The target is a DUF2147 domain-containing protein from Bacteroidota: MKYILLIALTFLFATQTRSHAKTLHTGSHVFTIQWISFNKASPGSVSIKSLGEDEYSIEGGQTDPATKEYVTIKGTFLDKGYTLKFNGRILSKINTINGGRPCERTGLSIFKATGTRKYWRLQQMLNCDGETTDYIDIFF

The starting antibody Fv, with heavy (HC) and light (LC) chains each numbered sequentially, is: VH: QVQLVQSGAELKKPGASVKLSCKASGYTFEDDRISWVKQATGQGLEWIGEIDLVEDKTYYNEKFKGRATLTADKSTSTAYMELRSLRSEDSAVYFCARWNPDDGIEIWGTGTTVTVSS VL: DIQMTQSPSSLSASVGDRVTITCKASDHIRGQLAWYQQKPGQAPRLLISGASNLQTGVPSRFSGSGTGKDYTLTISSLQPEDFATYYCQQLFSNRRTFGGGTKVEIK

Structure prediction before any mutation:
């Protein structure tokens, strides 16, 4: 009950500033981390399903078939239009980053769309190594 | 039309400080990074540092760490670079640039000339 | 910091020549490399992002390639407006180091 009221109020204010709130749809979306995308590996994908109101589930990833490097996401998010308030797990493993060890982001995260860009970008960008910046994107 | 408008030329004496401004327009300032780049006359590009407006973090070239300070005012969409303890080798054109991971540094400011002379 | 060694530092060429400029990184940068053109008195202009992605409005005679530590910029047929200084920059680390530059001059 409390979260539904907060979400509705927050969503109302958010929709006045962005048009992309009307482009979110369920189904398959492109999902990438830049380390794989720049090597021209296949883009990844996620499945987004409605859970009612402005809440959605999301699951999927991107894998480089040659190197087995990957990024995965599984959890739920609240669609605030410009902002997706995600709760769940994001895991990435890139061979020359973080010593080649998996980097886990679990809990609350923000994905944000800006300007003319056609994606929401993870805002918790710093990799587990404390030095490298990851661009993890959910495309419209 | 994305623009980075830099403050005017500065004439300084050795030991002084300078604070350069870089005003952004035409995009969402707080969602990107601003890099600062030095170019002395007849020389190459030297990366000074970068301010990340998303995570509120700064990154510096070690050569400038301790003398350079990068800040920003999100309410006015303005980035600043302060350089302290100026020396004659600090005479240069200083560029701000919008860093964008999709495009690299596509948008460069007009540059500010700083002259340090006795 | 990742050092970028750009070669040659200068070259002389004629209109119509094929020009190749190289950058070598001191560590793997995974294609996170940009190429810039700069003419005297001007700010640099982005030519190529992501090692090989030609920017809008940049002529197709410019191309970039490379992986790992070794990257090249190629101008397939040099034109009068291409006489400039070219820089690479690695974008892999948050410390965005530039190469030393390559001045392309009229022979």
């Amino acid at each position: 009950m409390k979260y539904i009221l907060l979400i509705a109020l927050t969503f109302l204010f958010a929709t006045q500033t962005r048009s992309h709130a009307k482009t979110l749809h369920t189904g398959s979306h492109v999902f990438t981390i830049q380390w794989i995308s720049f090597n021209k590996a296949s883009p990844g994908s996620v499945s987004i399903k409605s859970l009612g109101e402005d809440e959605y589930s999301i699951e999927g990833g991107q894998t480089d078939p040659a190197t087995k490097e990957y990024v995965t996401i599984k959890g739920t998010f609240l669609d605030k239009g410009y902002t997706l308030k995600f709760n769940g797990r994001i895991l990435s493993k890139i061979n020359t980053i973080n010593g080649g060890r998996p980097c886990e982001r679990t809990g609350l995260s923000i994905f944000k769309a800006t300007g003319t860009r056609k994606y929401w970008r993870l805002q918790q960008m710093l990799n587990c190594d404390g030095e490298t910046t990851d661009y993890i994107d959910i495309f419209f | 039309q994305v623009q980075l408008v830099q403050s005017g030329a500065e004439l300084k004496k050795p030991g002084a400080s300078v604070k350069l401004s870089c005003k952004a327009s035409g995009y969402t300032f707080e969602d990107d990074r601003i890099s600062w780049v030095k170019q002395a006359t007849g020389q190459g590009l030297e990366w000074i540092g970068e301010i990340d407006l998303v995570e509120d973090k700064t990154y510096y070239n070690e050569k400038f760490k301790g003398r350079a300070t990068l800040t920003a005012d999100k309410s006015t969409s303005t980035a600043y670079m302060e350089l302290r303890s100026l020396r004659s080798e600090d005479s240069a054109v200083y560029f701000c640039a919008r860093w964008n991971p999709d495009d690299g540094i596509e948008i460069w400011g007009t540059g500010t000339t700083v002259t340090v002379s006795s | 910091d990742i050092q970028m060694t750009q070669s040659p530092s200068s070259l002389s060429a004629s209109v119509g020549d094929r020009v190749t400029i190289t950058c070598k990184a001191s560590d793997h940068i995974r294609g996170q490399l940009a190429w810039y053109q700069q003419k005297p008195g001007q700010a640099p202009r982005l030519l190529i992002s992501g090692a090989s992605n030609l920017q809008t409005g940049v002529p197709s005679r410019f191309s970039g390639s490379g992986t790992g530590k070794d990257y090249t910029l190629t101008i397939s047929s040099l034109q009068p407006e291409d006489f400039a200084t070219y820089y690479c920059q690695q974008l892999f680390s948050n410390r965005r180091t530039f190469g030393g530059g390559t001045k392309v001059e009229i022979k």

All structures and binding outcomes here are computed predictions, not measurements.

The first variant combines HC P101->T and HC D102->Y, and the expectation is that it greatly weakens binding. In CDR-H3 of the starting design, P101 rests against target Y135, while D102 forms a salt bridge with target R121 despite lying near the like-charged D137. The variant cannot be placed reliably on the target. Losing the proline's rigidity or the aspartate's charge could each be responsible. The starting design remains the incumbent.

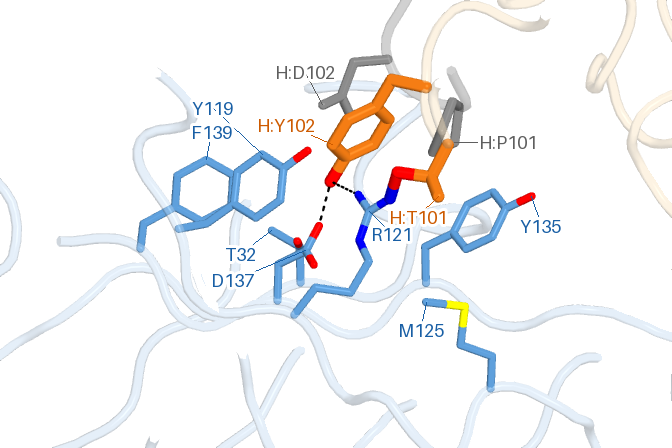
HC P101->T and HC D102->Y near target R121, Y135 and D137, with old side chains gray, new ones orange and target residues blue. These views use one predicted model apiece and draw its polar contacts as dashes; the description keeps to bonds found in a majority of the models.

According to the prediction, the LC S93->K variant binds far better than the incumbent. The serine, in CDR-L3, has no consistent partner, whereas lysine forms a salt bridge with target E131 and lies against T132. Neighboring LC N94 gains backbone hydrogen bonding and packing with target E131, and HC K57 now meets target L126. A long, positive side chain apparently suits this acidic loop. This variant becomes the incumbent.

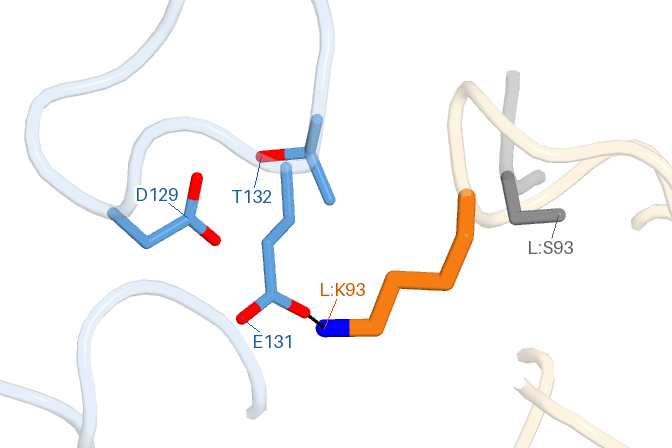
LC S93->K beside target D129, E131 and T132.

LC R30->L probably impairs binding. This CDR-L1 arginine forms a salt bridge with target E69 and hydrogen bonds to T96 and the backbone of W35. Leucine, shorter and nonpolar, only grazes target W35, I94 and T96, which suggests that the site rewards arginine's reach and polar tip. R30 stays.

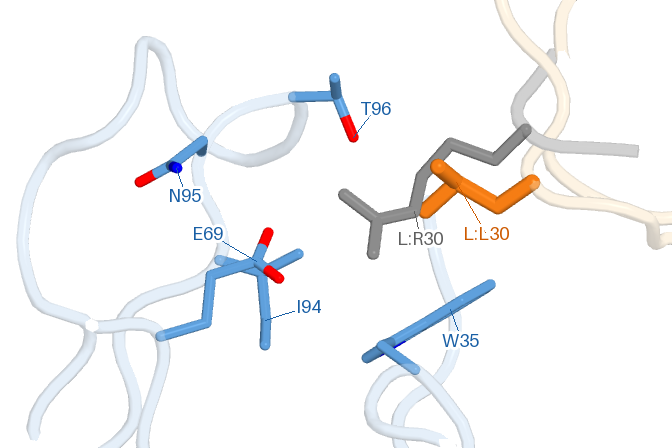
LC R30->L among target W35, E69, I94 and T96.

The predicted outcome of HC E55->R is a severely destabilized complex. The CDR-H2 glutamate hydrogen bonds to the backbone of target M125 and L126 and leans on M125. With arginine, no dependable binding arrangement emerges. A longer, positive side chain may fit poorly against this stretch of backbone, and the mutation is discarded.

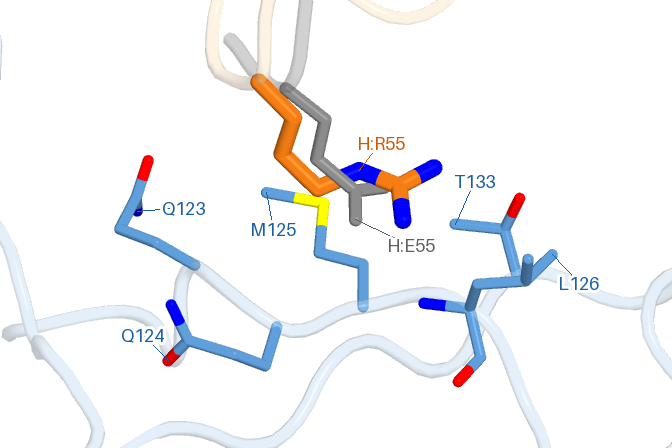
HC E55->R near target Q123, M125 and L126.

When you put HC D31->S and LC F92->W into the binder, predicted affinity falls sharply. In the incumbent, D31 of CDR-H1 hydrogen bonds to and touches target T114, and F92 of CDR-L3 nestles against target W35 and I97. The variant's placement is uncertain. The larger indole may crowd that hydrophobic patch, but the serine could also be at fault. Neither is kept.

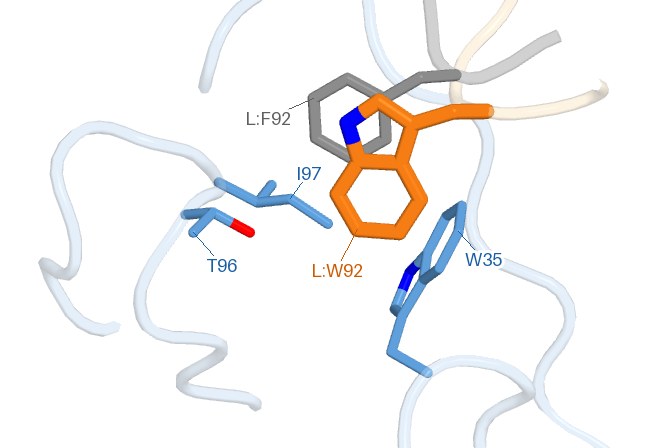
LC F92->W beside target W35, T96 and I97.

With HC V54->I and LC K93->P, modelled engagement of the target wanes drastically. V54 had fitted against target Q123 and M125, and K93 had paired with target E131. No credible complex results. Proline removes the positive charge and constrains the loop backbone, a plausible cause, although isoleucine's extra bulk cannot be excluded. The incumbent stands.

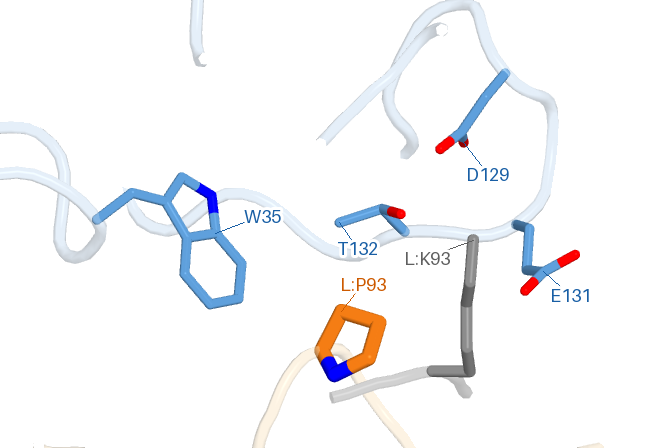
LC K93->P near target D129, E131 and T132.

A reasonable prediction is that HC D52->E with HC G104->Q strengthens binding. Neither original residue holds a steady contact. Afterward, E52 in CDR-H2 only brushes target M125, and Q104 in CDR-H3 still has no partner. Elsewhere, HC D31 trades packing on target T114 for a salt bridge with R117, and HC E55 shifts its packing from target M125 to Q123. The benefit may therefore be indirect, and it cannot be assigned to either mutation. Both enter the incumbent.

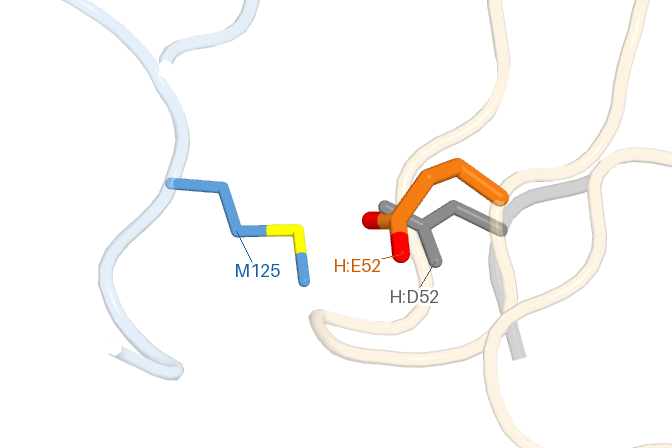
HC D52->E beside target M125.

The variant carrying LC R30->F and LC N94->H is predicted to bind worse than the incumbent. Phenylalanine lies against target W35 but gives up arginine's salt bridge and hydrogen bonds. Histidine keeps the backbone pairing with target E131 and reaches L126, but loses asparagine's hydrogen bond to T133 and its packing on E131 and T132. The binder also sits differently. Ring contacts seem a poor exchange for these polar networks, and both mutations are dropped.

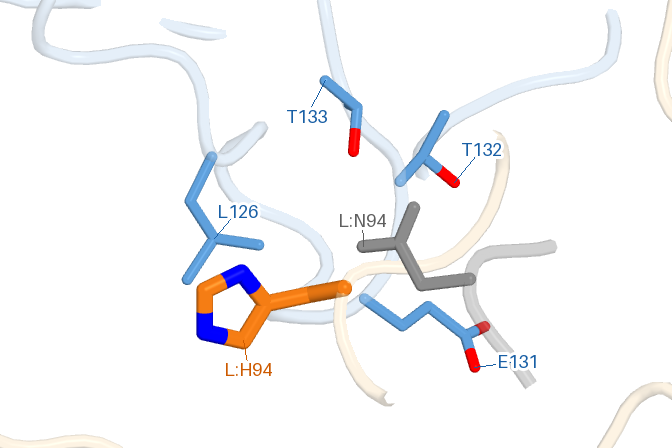
LC N94->H among target L126, E131, T132 and T133.

HC E55->N together with LC F92->Q probably impairs binding severely. E55 had lain along target Q123 and Q124 while bonding to the backbone of M125 and L126, and F92 had covered target W35, T96 and I97. The variant finds no reliable placement. A polar amide is likely a poor substitute for the phenyl ring, though the shorter asparagine may contribute. The incumbent is unchanged.

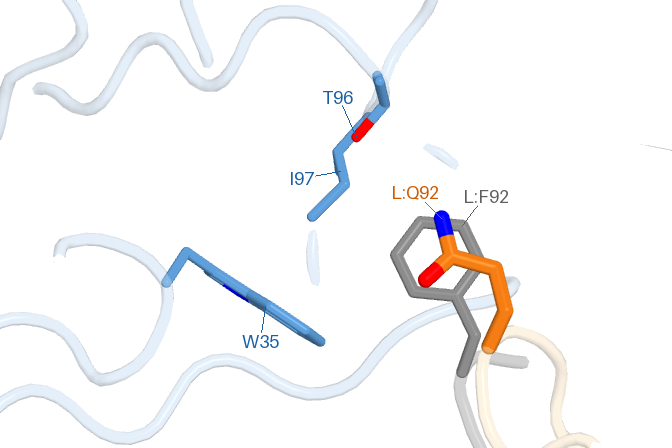
LC F92->Q near target W35, T96 and I97, with the variant laid onto the earlier design's pose.

HC D32->P with LC F92->T is computed to destabilize the complex. HC position 32 has no lasting target contact before or after. Threonine retains packing against target W35 but no longer reaches T96 or I97, and adjacent LC K93 exchanges its salt bridge to target E131 for a hydrogen bond to T132. The smaller side chain may underfill the patch, while proline could alter CDR-H1. Neither is carried forward.

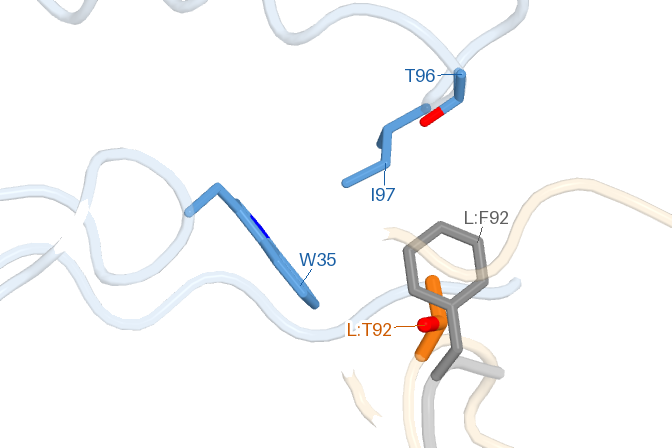
LC F92->T beside target W35, T96 and I97.

Put LC R30->A and LC K93->L into the binder, and expected affinity falls. Alanine scarcely reaches target T96, and leucine only skims target E131 and T132, so the salt bridges to E69 and E131 disappear. HC E55 also loses its packing on target Q123. The result is consistent with these acidic sites preferring positive partners, and the incumbent keeps R30 and K93.

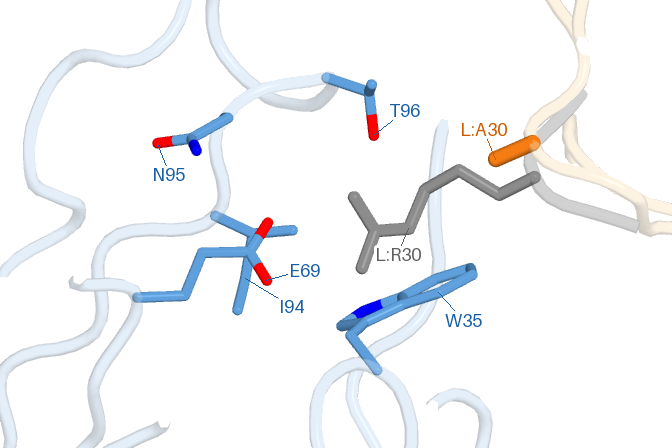
LC R30->A near target W35, E69 and T96.

With HC E55->L and HC N100->K, predicted engagement of the target persists about unchanged. Leucine gives up glutamate's backbone hydrogen bonds and makes only glancing contact with target Q123. In CDR-H3, lysine replaces a hydrogen bond to target R117 with a nearby like charge. These contacts do not explain the neutral result, but it suggests that the hydrogen bonds of E55 are dispensable. The incumbent is retained.

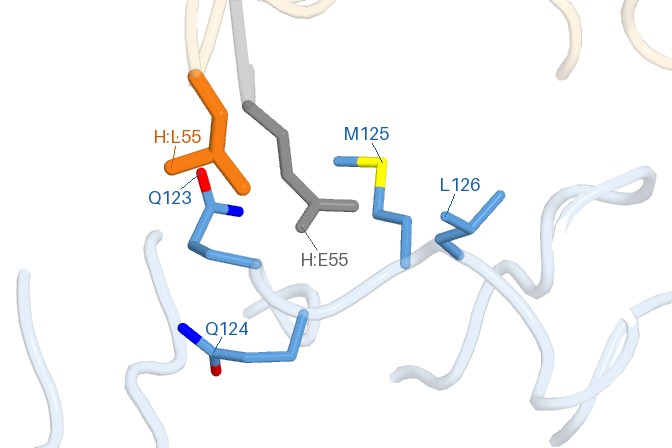
HC E55->L beside target Q123, M125 and L126.

The expectation for HC E52->H with HC N100->D is stronger binding. Position 52 swaps a faint contact with target M125 for one with T133, and position 100 loses its hydrogen bond to target R117 without finding another partner. HC R33 moves its hydrogen bond from target T133 to Y135, and HC E55 stops packing on target Q123. Aspartate might complement the positive charge around R117, but the contacts offer no clear explanation. This variant becomes the incumbent.

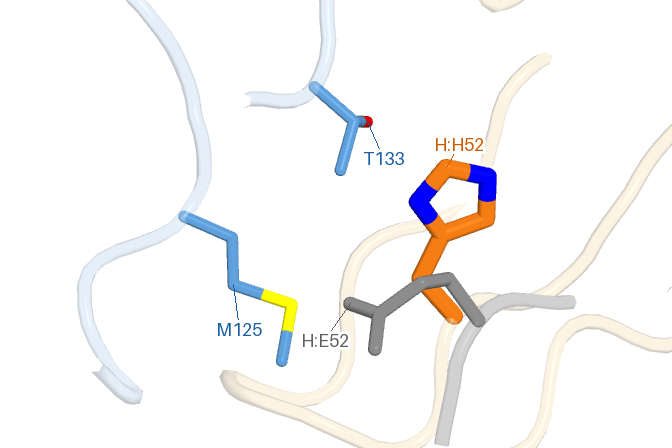
HC E52->H near target M125 and T133.

According to the prediction, the variant with HC H52->E and HC Y59->D binds about as well as the incumbent. Glutamate again brushes target M125 instead of T133, and aspartate loses tyrosine's light touch on target L126 and G130. The binder shifts: HC V54 and K57 lose their packing, while HC E30 and D31 gain hydrogen bonds to the target's G115 backbone and T114, respectively. Gains and losses may cancel, and the incumbent stays.

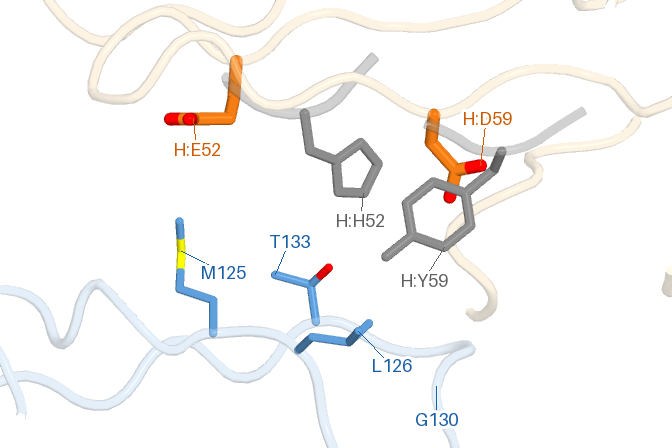
HC H52->E and HC Y59->D near target M125, L126, G130 and T133.

HC R33->L with HC H52->E probably impairs binding. Leucine in CDR-H1 cannot reproduce arginine's hydrogen bond to target Y135 and makes only marginal contact there. Glutamate again grazes target M125, while HC V54 loses its packing on that residue. Since E52 is tolerated in other variants, losing R33 is the likelier cause, although it is not tested alone. Both mutations are discarded.

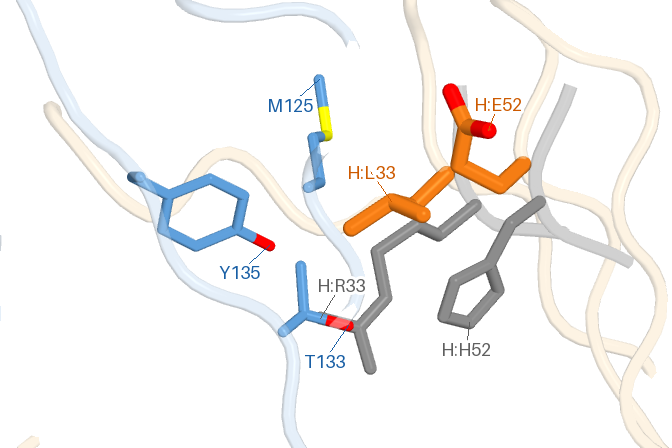
HC R33->L and HC H52->E near target M125, T133 and Y135.

The best design carries LC S93->K, HC D52->H, HC N100->D and HC G104->Q. It is predicted to bind far better than the start, with a confidently modelled interface: VH: QVQLVQSGAELKKPGASVKLSCKASGYTFEDDRISWVKQATGQGLEWIGEIHLVEDKTYYNEKFKGRATLTADKSTSTAYMELRSLRSEDSAVYFCARWDPDDQIEIWGTGTTVTVSS VL: DIQMTQSPSSLSASVGDRVTITCKASDHIRGQLAWYQQKPGQAPRLLISGASNLQTGVPSRFSGSGTGKDYTLTISSLQPEDFATYYCQQLFKNRRTFGGGTKVEIK

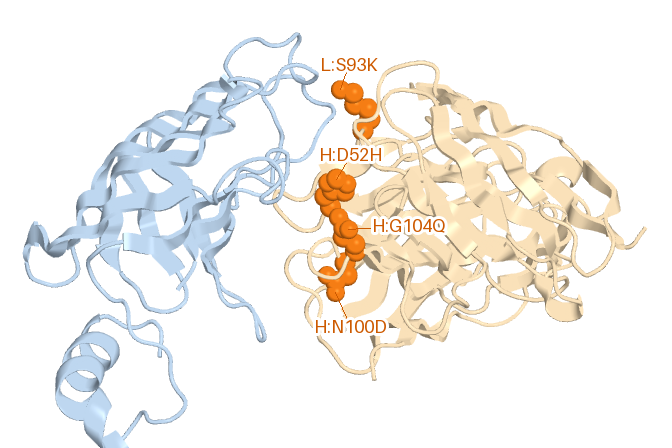
The whole final complex, with the target pale blue, the binder pale orange and side chains that differ from the start as orange spheres.

Against this target, the predictions favor long, positive light-chain side chains facing its acidic sites: LC K93 at target D129 and E131, and LC R30 at target E69, T96 and W35. Both are supported by single mutations. Alongside them, the predictions favor a phenyl ring at LC 92 over target W35, T96 and I97, and a small amide at LC 94 to hydrogen bond with target T133, although this evidence comes from paired mutations.

On the heavy chain, the favored design sets acidic D31 against target R117, and D102 against target R117 and R121. HC R33 and P101 engage target Y135, while HC V54 and K57 pack along target Q123, M125 and L126. HC positions 52, 100 and 104 appear to act indirectly, if at all individually. The predictions argue against arginine at HC 55, nonpolar replacements at LC 30, LC 93 or HC 33, and larger or more polar substitutes for LC F92.